# A nanobody against a helical face of a DinB-like protein

The nanobody covered a largely helical surface of a DinB-like domain-containing protein from Bacteroidota, where aromatic and small aliphatic side chains lay among glutamines and charged residues. All structures and changes in binding described here were computed, and none was confirmed by measurement.

Target sequence: MYLKEPIVNLFAQLSELLKALTDDQFIKQIPIMSSATIGQHMRHIIEFYLALDQGYISGEVNYDQRKRDHAIETDRYFAIAKLQQIAASIEKPNHQLLLAANYTIANNDEFTVPSSYYRELVYNLEHTVHHMALIRIAVAEFSSISLPIDFGLAISTLKYRNECAQ

Starting nanobody: QVQLQESGGGLVQPGGSLRLSCAASGSISTFFLMGWYRQAPGKQRELVAAIFDDGNTYYADSVKGRFTISRDNAKNTVYLQMNSLKPEDTAVYYCTALDLSRYQGYWGQGTQVTVSS

Computed backbone of the complex, before any changes:
Amino acid sequence: MYLKEPIVNLFAQLSELLKALTDDQFIKQIPIMSSATIGQHMRHIIEFYLALDQGYISGEVNYDQRKRDHAIETDRYFAIAKLQQIAASIEKPNHQLLLAANYTIANNDEFTVPSSYYRELVYNLEHTVHHMALIRIAVAEFSSISLPIDFGLAISTLKYRNECAQ
Amino acid sequence: QVQLQESGGGLVQPGGSLRLSCAASGSISTFFLMGWYRQAPGKQRELVAAIFDDGNTYYADSVKGRFTISRDNAKNTVYLQMNSLKPEDTAVYYCTALDLSRYQGYWGQGTQVTVSS
């Protein structure tokens, strides 16, 4: 499966960071991120993948109606365990899915669009990269923790850098 | 090569107890996490309990107060004591271990636990 390695590499980066953080740093509100915490960003990443995994079983994914587990945002070790859970089940055959969403404030009507498991994995990969960019800002704000130079970089960005460094 | 082998599953009546064991062979590494996940037919694999290299533990809400996880680092073995078992605990239970330094996760083949009268 082509998508497993890039996703698992990001999970490795996240897990190493979470092990290096303190409990207080994991839940510290960061003003530049509208007082969000690293734990909240981790919960968002993890819950989206878990919603997709459930949607693989049911045939429909709705990230707005995902199950919420606030222990993920307050317990960094639990977050690492959840990342491992996701990594273990991520390699599956491609499968047609419906993506359900409600973009209208005025009503509760959902709409659906055709999607697939691999299409949603690509979305979740980019969603992970987005949150990791915000996490990088948070780490720089309050700690001297050294992040790898490629922390949260998309594979396409790394390939571009390699080609330009010649 | 690291292999995980579960044992101790079986059939038990509601209110009964089982003790699951999982031994890791083929590794001298200390695992960051050892734990138990379970999967019922048609459901996601869910985390049941985990024990970390610093002794911290996690339990799912559905098993708190009934299940106890422990590990023996000398034997690279994790245990799950399951008390006051309910029909809802029926699942295949998978042992897992995570070597965080290489981000290498291992999984057992699973052991069936059935709670039925």
């Amino acid at each position: 499966m082509y998508l497993k390695e890039p996703i698992v590499n990001l999970f490795a980066q996240l897990s190493e960071l979470l092990k290096a953080l303190t409990d207080d740093q994991f839940i510290k509100q960061i003003p530049i991120m509208s007082s969000a915490t690293i734990g909240q960003h981790m919960r968002h990443i993890i819950e989206f993948y878990l919603a997709l995994d459930q949607g693989y079983i049911s045939g429909e994914v709705n990230y707005d109606q995902r199950k919420r587990d606030h222990a993920i945002e307050t317990d960094r070790y639990f977050a690492i365990a959840k990342l491992q859970q996701i990594a273990a089940s991520i390699e599956k055959p491609n499968h047609q899915l419906l993506l359900a969403a409600n973009y209208t404030i005025a009503n509760n009507d959902e709409f659906t669009v055709p999607s697939s498991y691999y299409r949603e994995l690509v979305y979740n990969l980019e969603h992970t990269v987005h949150h990791m960019a915000l996490i990088r800002i948070a780490v720089a704000e309050f700690s001297s923790i050294s992040l790898p130079i490629d922390f949260g970089l998309a594979i396409s960005t790394l390939k571009y850098r390699n080609e330009c460094a010649q | 090569q690291v292999q995980l082998q579960e044992s101790g599953g079986g059939l038990v009546q509601p209110g009964g107890s089982l003790r699951l064991s999982c031994a890791a062979s083929g590794s001298i590494s200390t695992f960051f996490l050892m734990g138990w996940y379970r999967q019922a037919p048609g459901k996601q694999r869910e985390l049941v309990a985990a024990i970390f290299d610093d002794g911290n533990t996690y339990y799912a809400d559905s098993v708190k107060g009934r299940f106890t996880i422990s590990r023996d680092n000398a034997k690279n073995t994790v245990y799950l004591q399951m008390n006051s078992l309910k029909p809802e605990d029926t699942a295949v239970y998978y042992c897992t271990a995570l070597d965080l330094s290489r981000y290498q996760g291992y999984w057992g083949q699973g052991t069936q636990v059935t709670v039925s009268s």

Residues were numbered sequentially along each chain, not by an antibody scheme. Each step mutated the template, meaning the best design up to that point.

## 1. Leu33 to Ile

Binder Leu33, in CDR1, rested against target Ala81. The Ile33 variant was predicted to bind about as well as the template and was not retained. In a shifted pose, isoleucine touched target Ala81 and Gln84, while binder Gln44 and Arg45 lost hydrogen bonds. Gains and losses around this equally sized side chain may have cancelled.

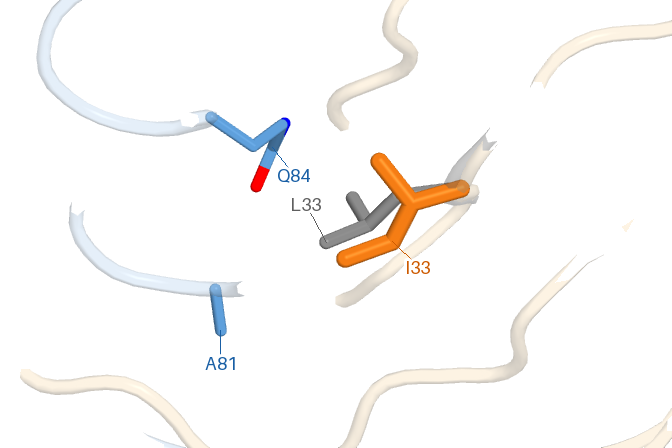
Leu33 to Ile near target Ala81 and Gln84, with the old binder laid onto the new pose, the old side chain gray, the new one orange and target residues blue. Dashes in these pictures mark polar contacts in a single prediction; a bond that most other predictions lack is treated as absent in the text.

## 2. Phe32 to Ile and Thr96 to His

Binder Phe32 (CDR1) lay against target Lys19, Tyr77 and Ile80, and binder Thr96 (CDR3) hydrogen-bonded to target Gln84. The binder with both mutations was a far weaker predicted hit than the template and was discarded. It could not be placed reliably on the target. Loss of the ring, the hydroxyl or both may have been responsible.

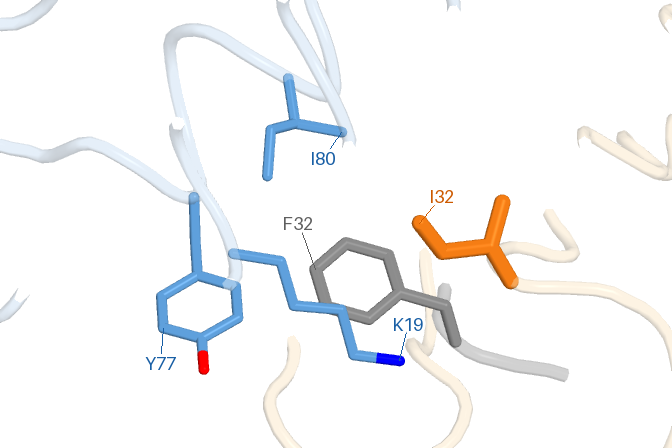
Phe32 to Ile beside target Lys19, Tyr77 and Ile80.

## 3. Tyr58 to Asn and Leu98 to Arg

Binder Tyr58 (CDR2) contacted target Phe78, and binder Leu98 (CDR3) contacted target Gln84. Predicted affinity after these mutations stood far below that of the template, which was kept. No dependable binding geometry emerged. Making both packing residues more polar plausibly removed useful nonpolar surface, although their effects were not separated.

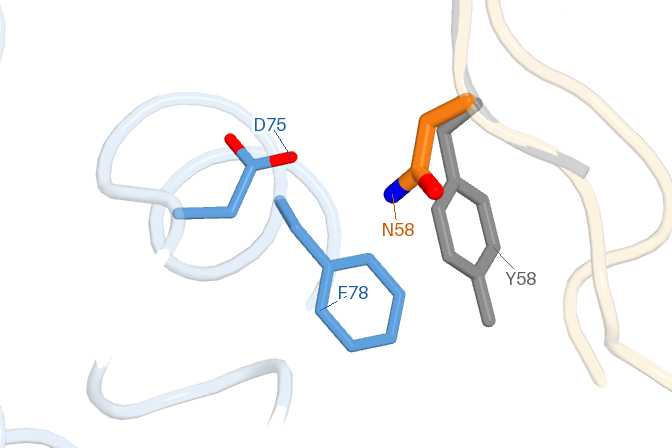
Tyr58 to Asn near target Asp75 and Phe78, with the variant laid onto the earlier design's pose.

## 4. Gly105 to Ser

Binder Gly105, in CDR3, only grazed target Gln84. The serine substitution greatly enhanced predicted affinity and entered the template. Serine also made little contact with that glutamine. Elsewhere, binder Phe32 reached target Ser15, binder Asp54 reached target Lys19, and binder Asn56 hydrogen-bonded to target Tyr77, while binder Gln44 and Arg45 lost contacts. Direct contact did not explain the gain; serine may have steadied the loop, since it allows fewer backbone conformations than glycine.

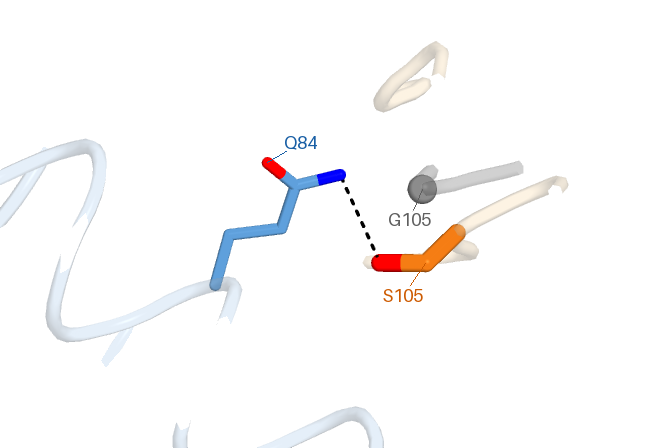
Gly105 to Ser beside target Gln84.

## 5. Asn56 to Ile and Leu100 to Tyr

Binder Asn56 (CDR2) touched and hydrogen-bonded to target Tyr77, while binder Leu100 (CDR3) lay on target Ala12 and Glu16. This variant was predicted to bind far worse and was set aside. Its placement on the target was uncertain. Isoleucine cannot form a side-chain hydrogen bond, and tyrosine may have crowded the target helix, but neither cause was isolated.

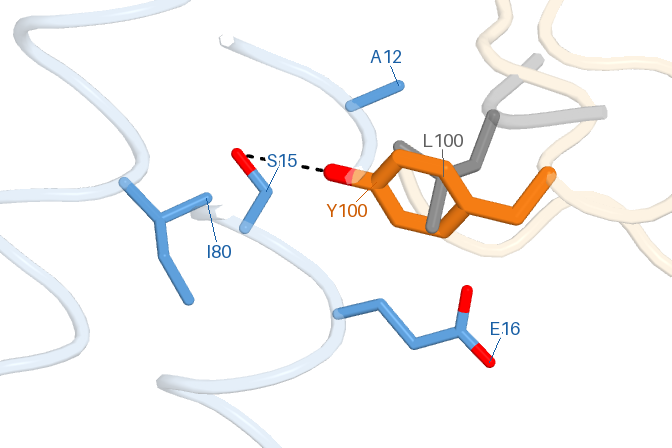
Leu100 to Tyr among target Ala12, Ser15, Glu16 and Ile80.

## 6. Asn56 to Lys and Thr57 to Ile

Binder Asn56 engaged target Tyr77, whereas its CDR2 neighbour Thr57 had no persistent target contact. The binder with both mutations was a stronger predicted hit and became the template. Lys56 formed a salt bridge with Asp75 in a target loop, and Ile57 still had no steady partner. Binder Gln44 also gained hydrogen bonds to target Asp53 and the backbone of target Leu50. The charge pair was a plausible source of the gain, although an indirect effect of Ile57 could not be excluded.

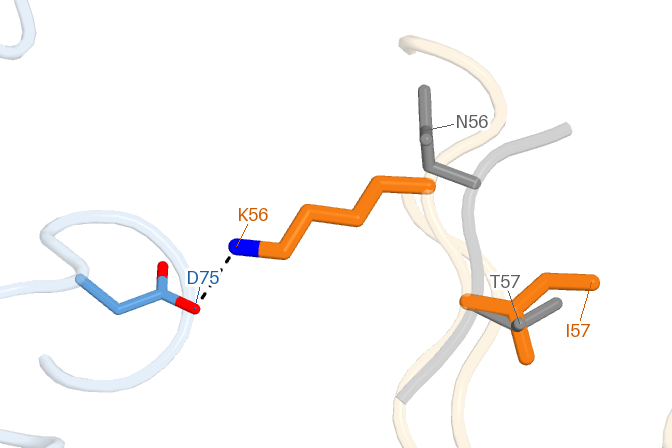
Asn56 to Lys and Thr57 to Ile with target Asp75, the old binder laid onto the new pose.

## 7. Phe52 to Ser and Asp54 to Gly

In CDR2, binder Phe52 contacted target Tyr77 and Ala81, and binder Asp54 touched the same tyrosine. Computed affinity after these mutations fell far below that of the template, and neither was kept. Ser52 retained contact only with target Tyr77, Gly54 had no steady contact, and binder Asp53 lost its salt bridge to target Lys19. Reduced packing and a more flexible loop were both possible causes.

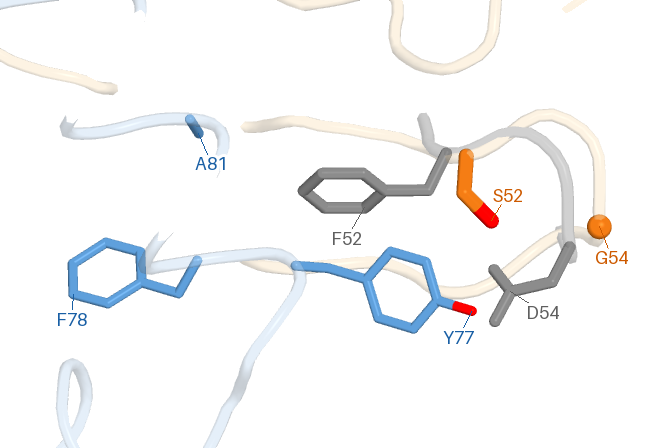
Phe52 to Ser and Asp54 to Gly near target Tyr77, Phe78 and Ala81.

## 8. Phe32 to Met and Phe52 to Trp

Binder Phe32 touched target Lys19, Tyr77 and Ile80, and binder Phe52 touched target Tyr77 and Ala81. The double substitution sharply reduced predicted affinity and was dropped. Met32 reached only target Lys19, while Trp52 contacted target Tyr77 and Ile80. Hydrophobicity alone seemed insufficient here: flexible methionine, bulky tryptophan or both may have fitted the patch less well.

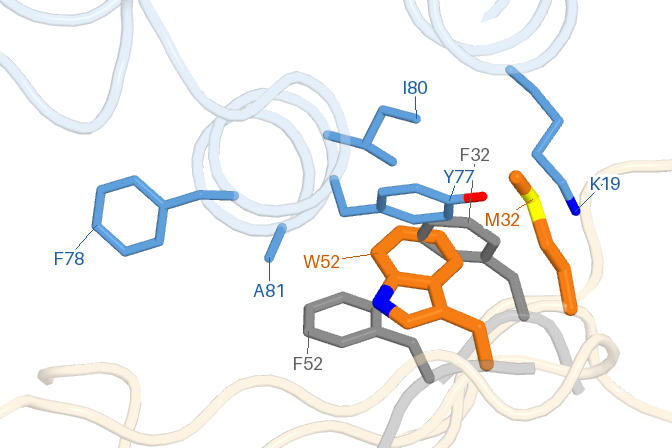
Phe32 to Met and Phe52 to Trp around target Lys19, Tyr77, Phe78, Ile80 and Ala81.

## 9. Tyr103 to Asn

Binder Tyr103, in CDR3, spread across target Val8, Phe11, Ala12 and Ser15. The Asn103 variant was expected to bind worse, so the template was unchanged. Asparagine touched only target Ala12. It was probably too short to cover this stretch of helix, and it made no compensating polar interaction.

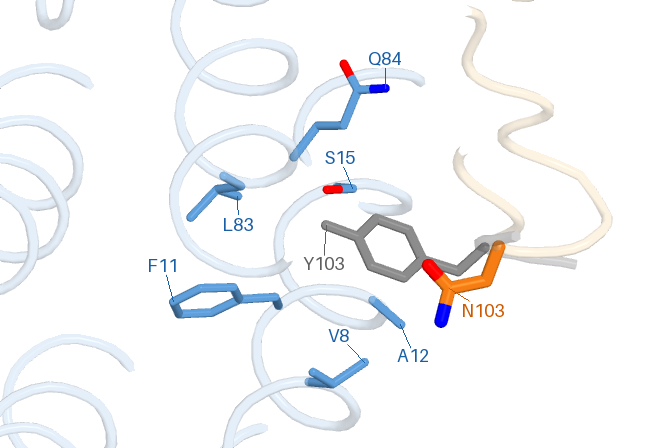
Tyr103 to Asn with target Val8, Phe11, Ala12, Ser15, Leu83 and Gln84.

## 10. Leu98 to Ile

Binder Leu98 leaned on target Gln84. The binder with Ile98 was a much weaker predicted hit and was not carried forward. Isoleucine still touched that glutamine and no contacts were lost elsewhere, so the contacts did not explain the result. Branching closer to the backbone may have strained CDR3.

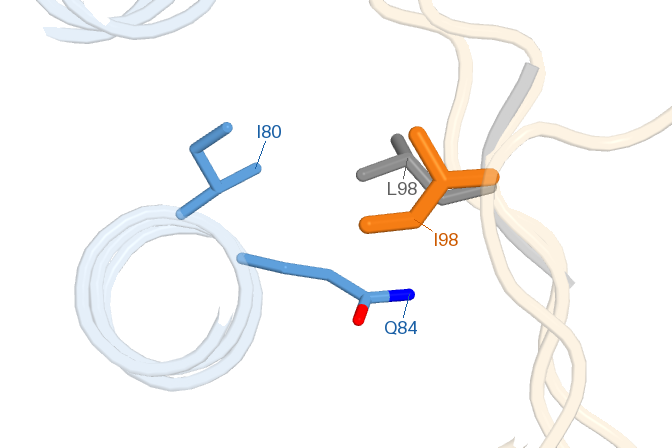
Leu98 to Ile beside target Ile80 and Gln84.

## 11. Thr96 to His

Binder Thr96, hydrogen-bonded to target Gln84, was now mutated alone. Modelled affinity after the change stood far below that of the template, and threonine was kept. Histidine touched the glutamine without a hydrogen bond, and binder Trp107 lost its contact with the same residue. The ring was probably a poor replacement for a compact hydroxyl-bearing side chain, which could also account for the loss in step 2.

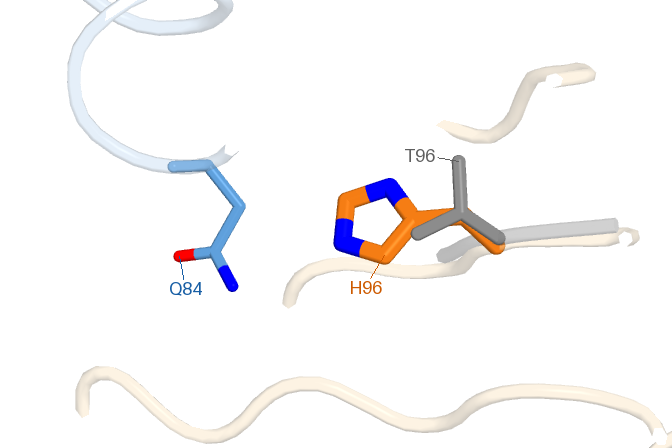
Thr96 to His beside target Gln84.

## 12. Phe52 to Tyr and Tyr58 to Ile

Binder Phe52 lay on target Tyr77 and Ala81, and binder Tyr58 on target Phe78. The paired substitution was roughly neutral for predicted affinity and was not adopted. Tyr52 touched target Tyr77 and hydrogen-bonded to its backbone, while Ile58 contacted target Tyr77 and Phe78. These gains may have been offset by losses elsewhere, including the salt bridge between binder Asp53 and target Lys19.

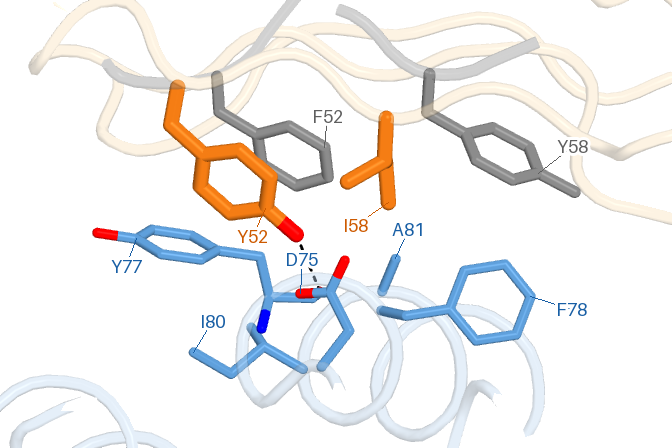
Phe52 to Tyr and Tyr58 to Ile near target Asp75, Tyr77, Phe78, Ile80 and Ala81.

## 13. Phe32 to Asp and Ser105 to Gln

Binder Phe32 contacted target Lys19, Tyr77 and Ile80, and in this template binder Ser105 hydrogen-bonded to target Gln84. The variant was predicted to bind far worse and was discarded. Asp32 formed a salt bridge with target Lys19 but lost the ring's packing, while Gln105 touched target Gln84 without a hydrogen bond. The new charge pair apparently could not compensate for one or both losses.

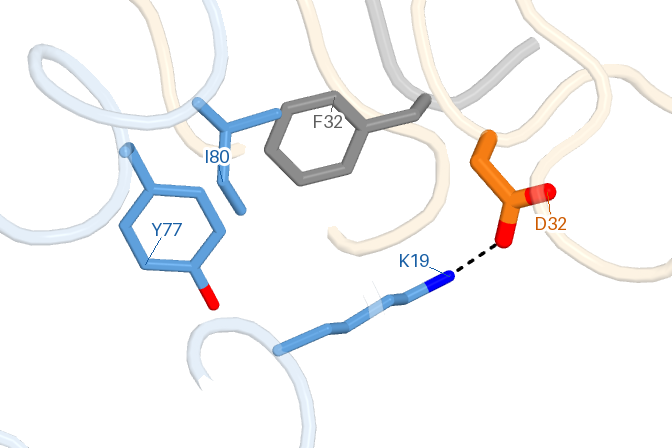
Phe32 to Asp beside target Lys19, Tyr77 and Ile80.

## 14. Leu33 to Val

Binder Leu33 sat against target Ala81. The binder with Val33 was a far weaker predicted hit, leaving the template unchanged. Valine left that alanine and only brushed target Gln84. Binder Phe32 also lost contact with target Tyr77, and binder Gln44 lost its hydrogen bonds. Because isoleucine had been tolerated in the starting design, reduced size was a likelier cause than branching.

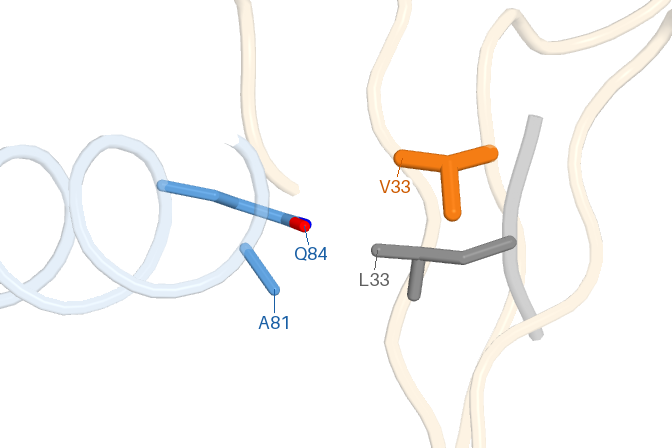
Leu33 to Val near target Ala81 and Gln84.

## 15. Ser105 to Leu

Binder Ser105 formed a hydrogen bond with target Gln84. Predicted affinity after mutation to leucine lay far below that of the template, and serine was retained. The complex could not be modelled with confidence. Leucine lacks a hydroxyl and may have been too large for the space beside the target helix.

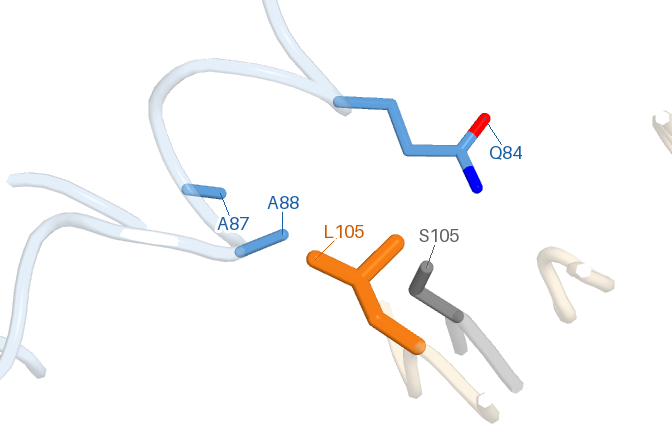
Ser105 to Leu near target Gln84, Ala87 and Ala88.

## 16. Thr96 to Leu

Binder Thr96 likewise hydrogen-bonded to target Gln84. The leucine substitution greatly reduced computed affinity and was rejected. Like histidine, leucine touched the glutamine without hydrogen bonding, and binder Trp107 again lost contact with it. Similar results from two chemically different, larger residues suggested that this site favored a small hydrogen-bonding side chain.

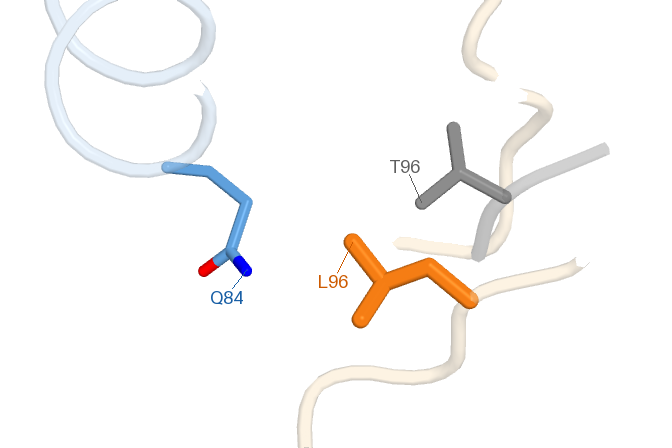
Thr96 to Leu beside target Gln84.

## 17. Tyr58 to Leu and Tyr103 to Arg

Binder Tyr58 touched target Phe78, and binder Tyr103 covered target Val8, Phe11, Ala12 and Ser15. This variant was predicted to bind better and became the template. Leu58 contacted both target Tyr77 and Phe78. Arg103 lay on target Ala12, hydrogen-bonded to target Asn9 and formed a salt bridge with target Glu16. Unlike asparagine, arginine apparently had the reach to exchange lost packing for polar interactions. Either mutation could have contributed, as could new framework contacts from binder Tyr37, Arg45 and Leu47, although binder Phe32, Leu33 and Leu98 lost some packing.

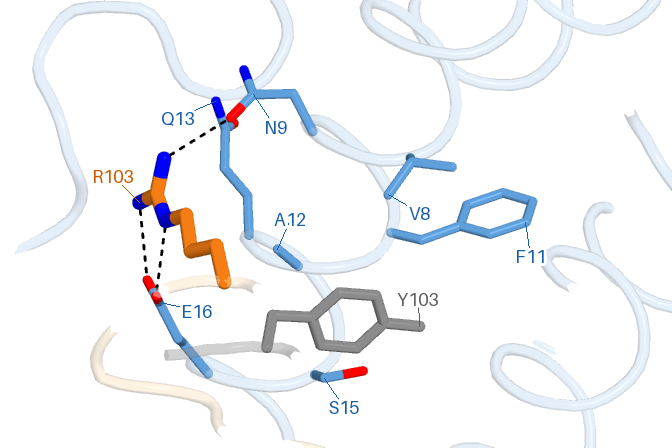
Tyr103 to Arg among target Val8, Asn9, Phe11, Ala12, Gln13, Ser15 and Glu16.

## Final design and target preferences

The best design came from step 17 and carried Asn56 to Lys, Thr57 to Ile, Tyr58 to Leu, Tyr103 to Arg and Gly105 to Ser. It was predicted to bind far better than the starting nanobody, and its interface was modelled with confidence.

Final nanobody: QVQLQESGGGLVQPGGSLRLSCAASGSISTFFLMGWYRQAPGKQRELVAAIFDDGKILYADSVKGRFTISRDNAKNTVYLQMNSLKPEDTAVYYCTALDLSRRQSYWGQGTQVTVSS

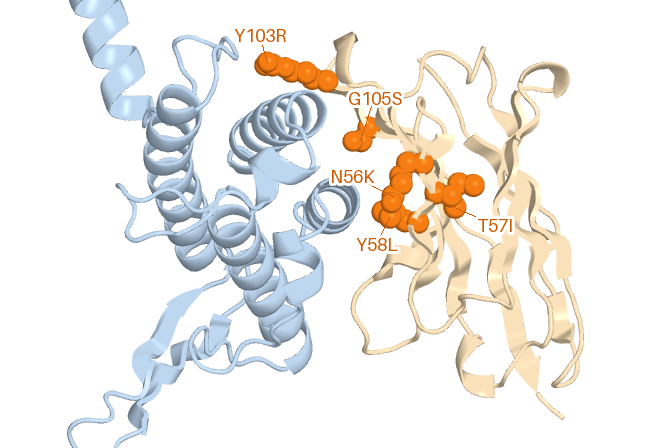
The whole final complex, with the target pale blue, the binder pale orange and side chains differing from the start as orange spheres.

The predictions favored nonpolar cover of target Tyr77, Phe78, Ile80 and Ala81, supplied by binder Phe32, Leu47, Phe52 and Leu58. In paired mutations, tyrosine was tolerated at binder position 52, and position 58 did not require a ring. Lysine appeared to suit binder position 56, although its salt bridge to target Asp75 gave way to contact with target Tyr77 in the final model.

Near target Gln84, they favored small hydroxyl-bearing residues, namely binder Thr96 and Ser105. Along the target helix bearing Asn9, Ala12 and Glu16, they favored a long side chain at binder position 103, with arginine in the best design and binder Leu100 alongside. Framework residues Tyr37, Gln44, Arg45 and Trp107 also carried the binder's interface but were never varied.

The predictions argued against larger residues at binder positions 96 and 105, shorter ones at 33 and 103, and even isoleucine in place of Leu98. Every replacement of binder Phe32 also accompanied a large predicted loss, though always with a second mutation, so keeping that ring was the cautious choice.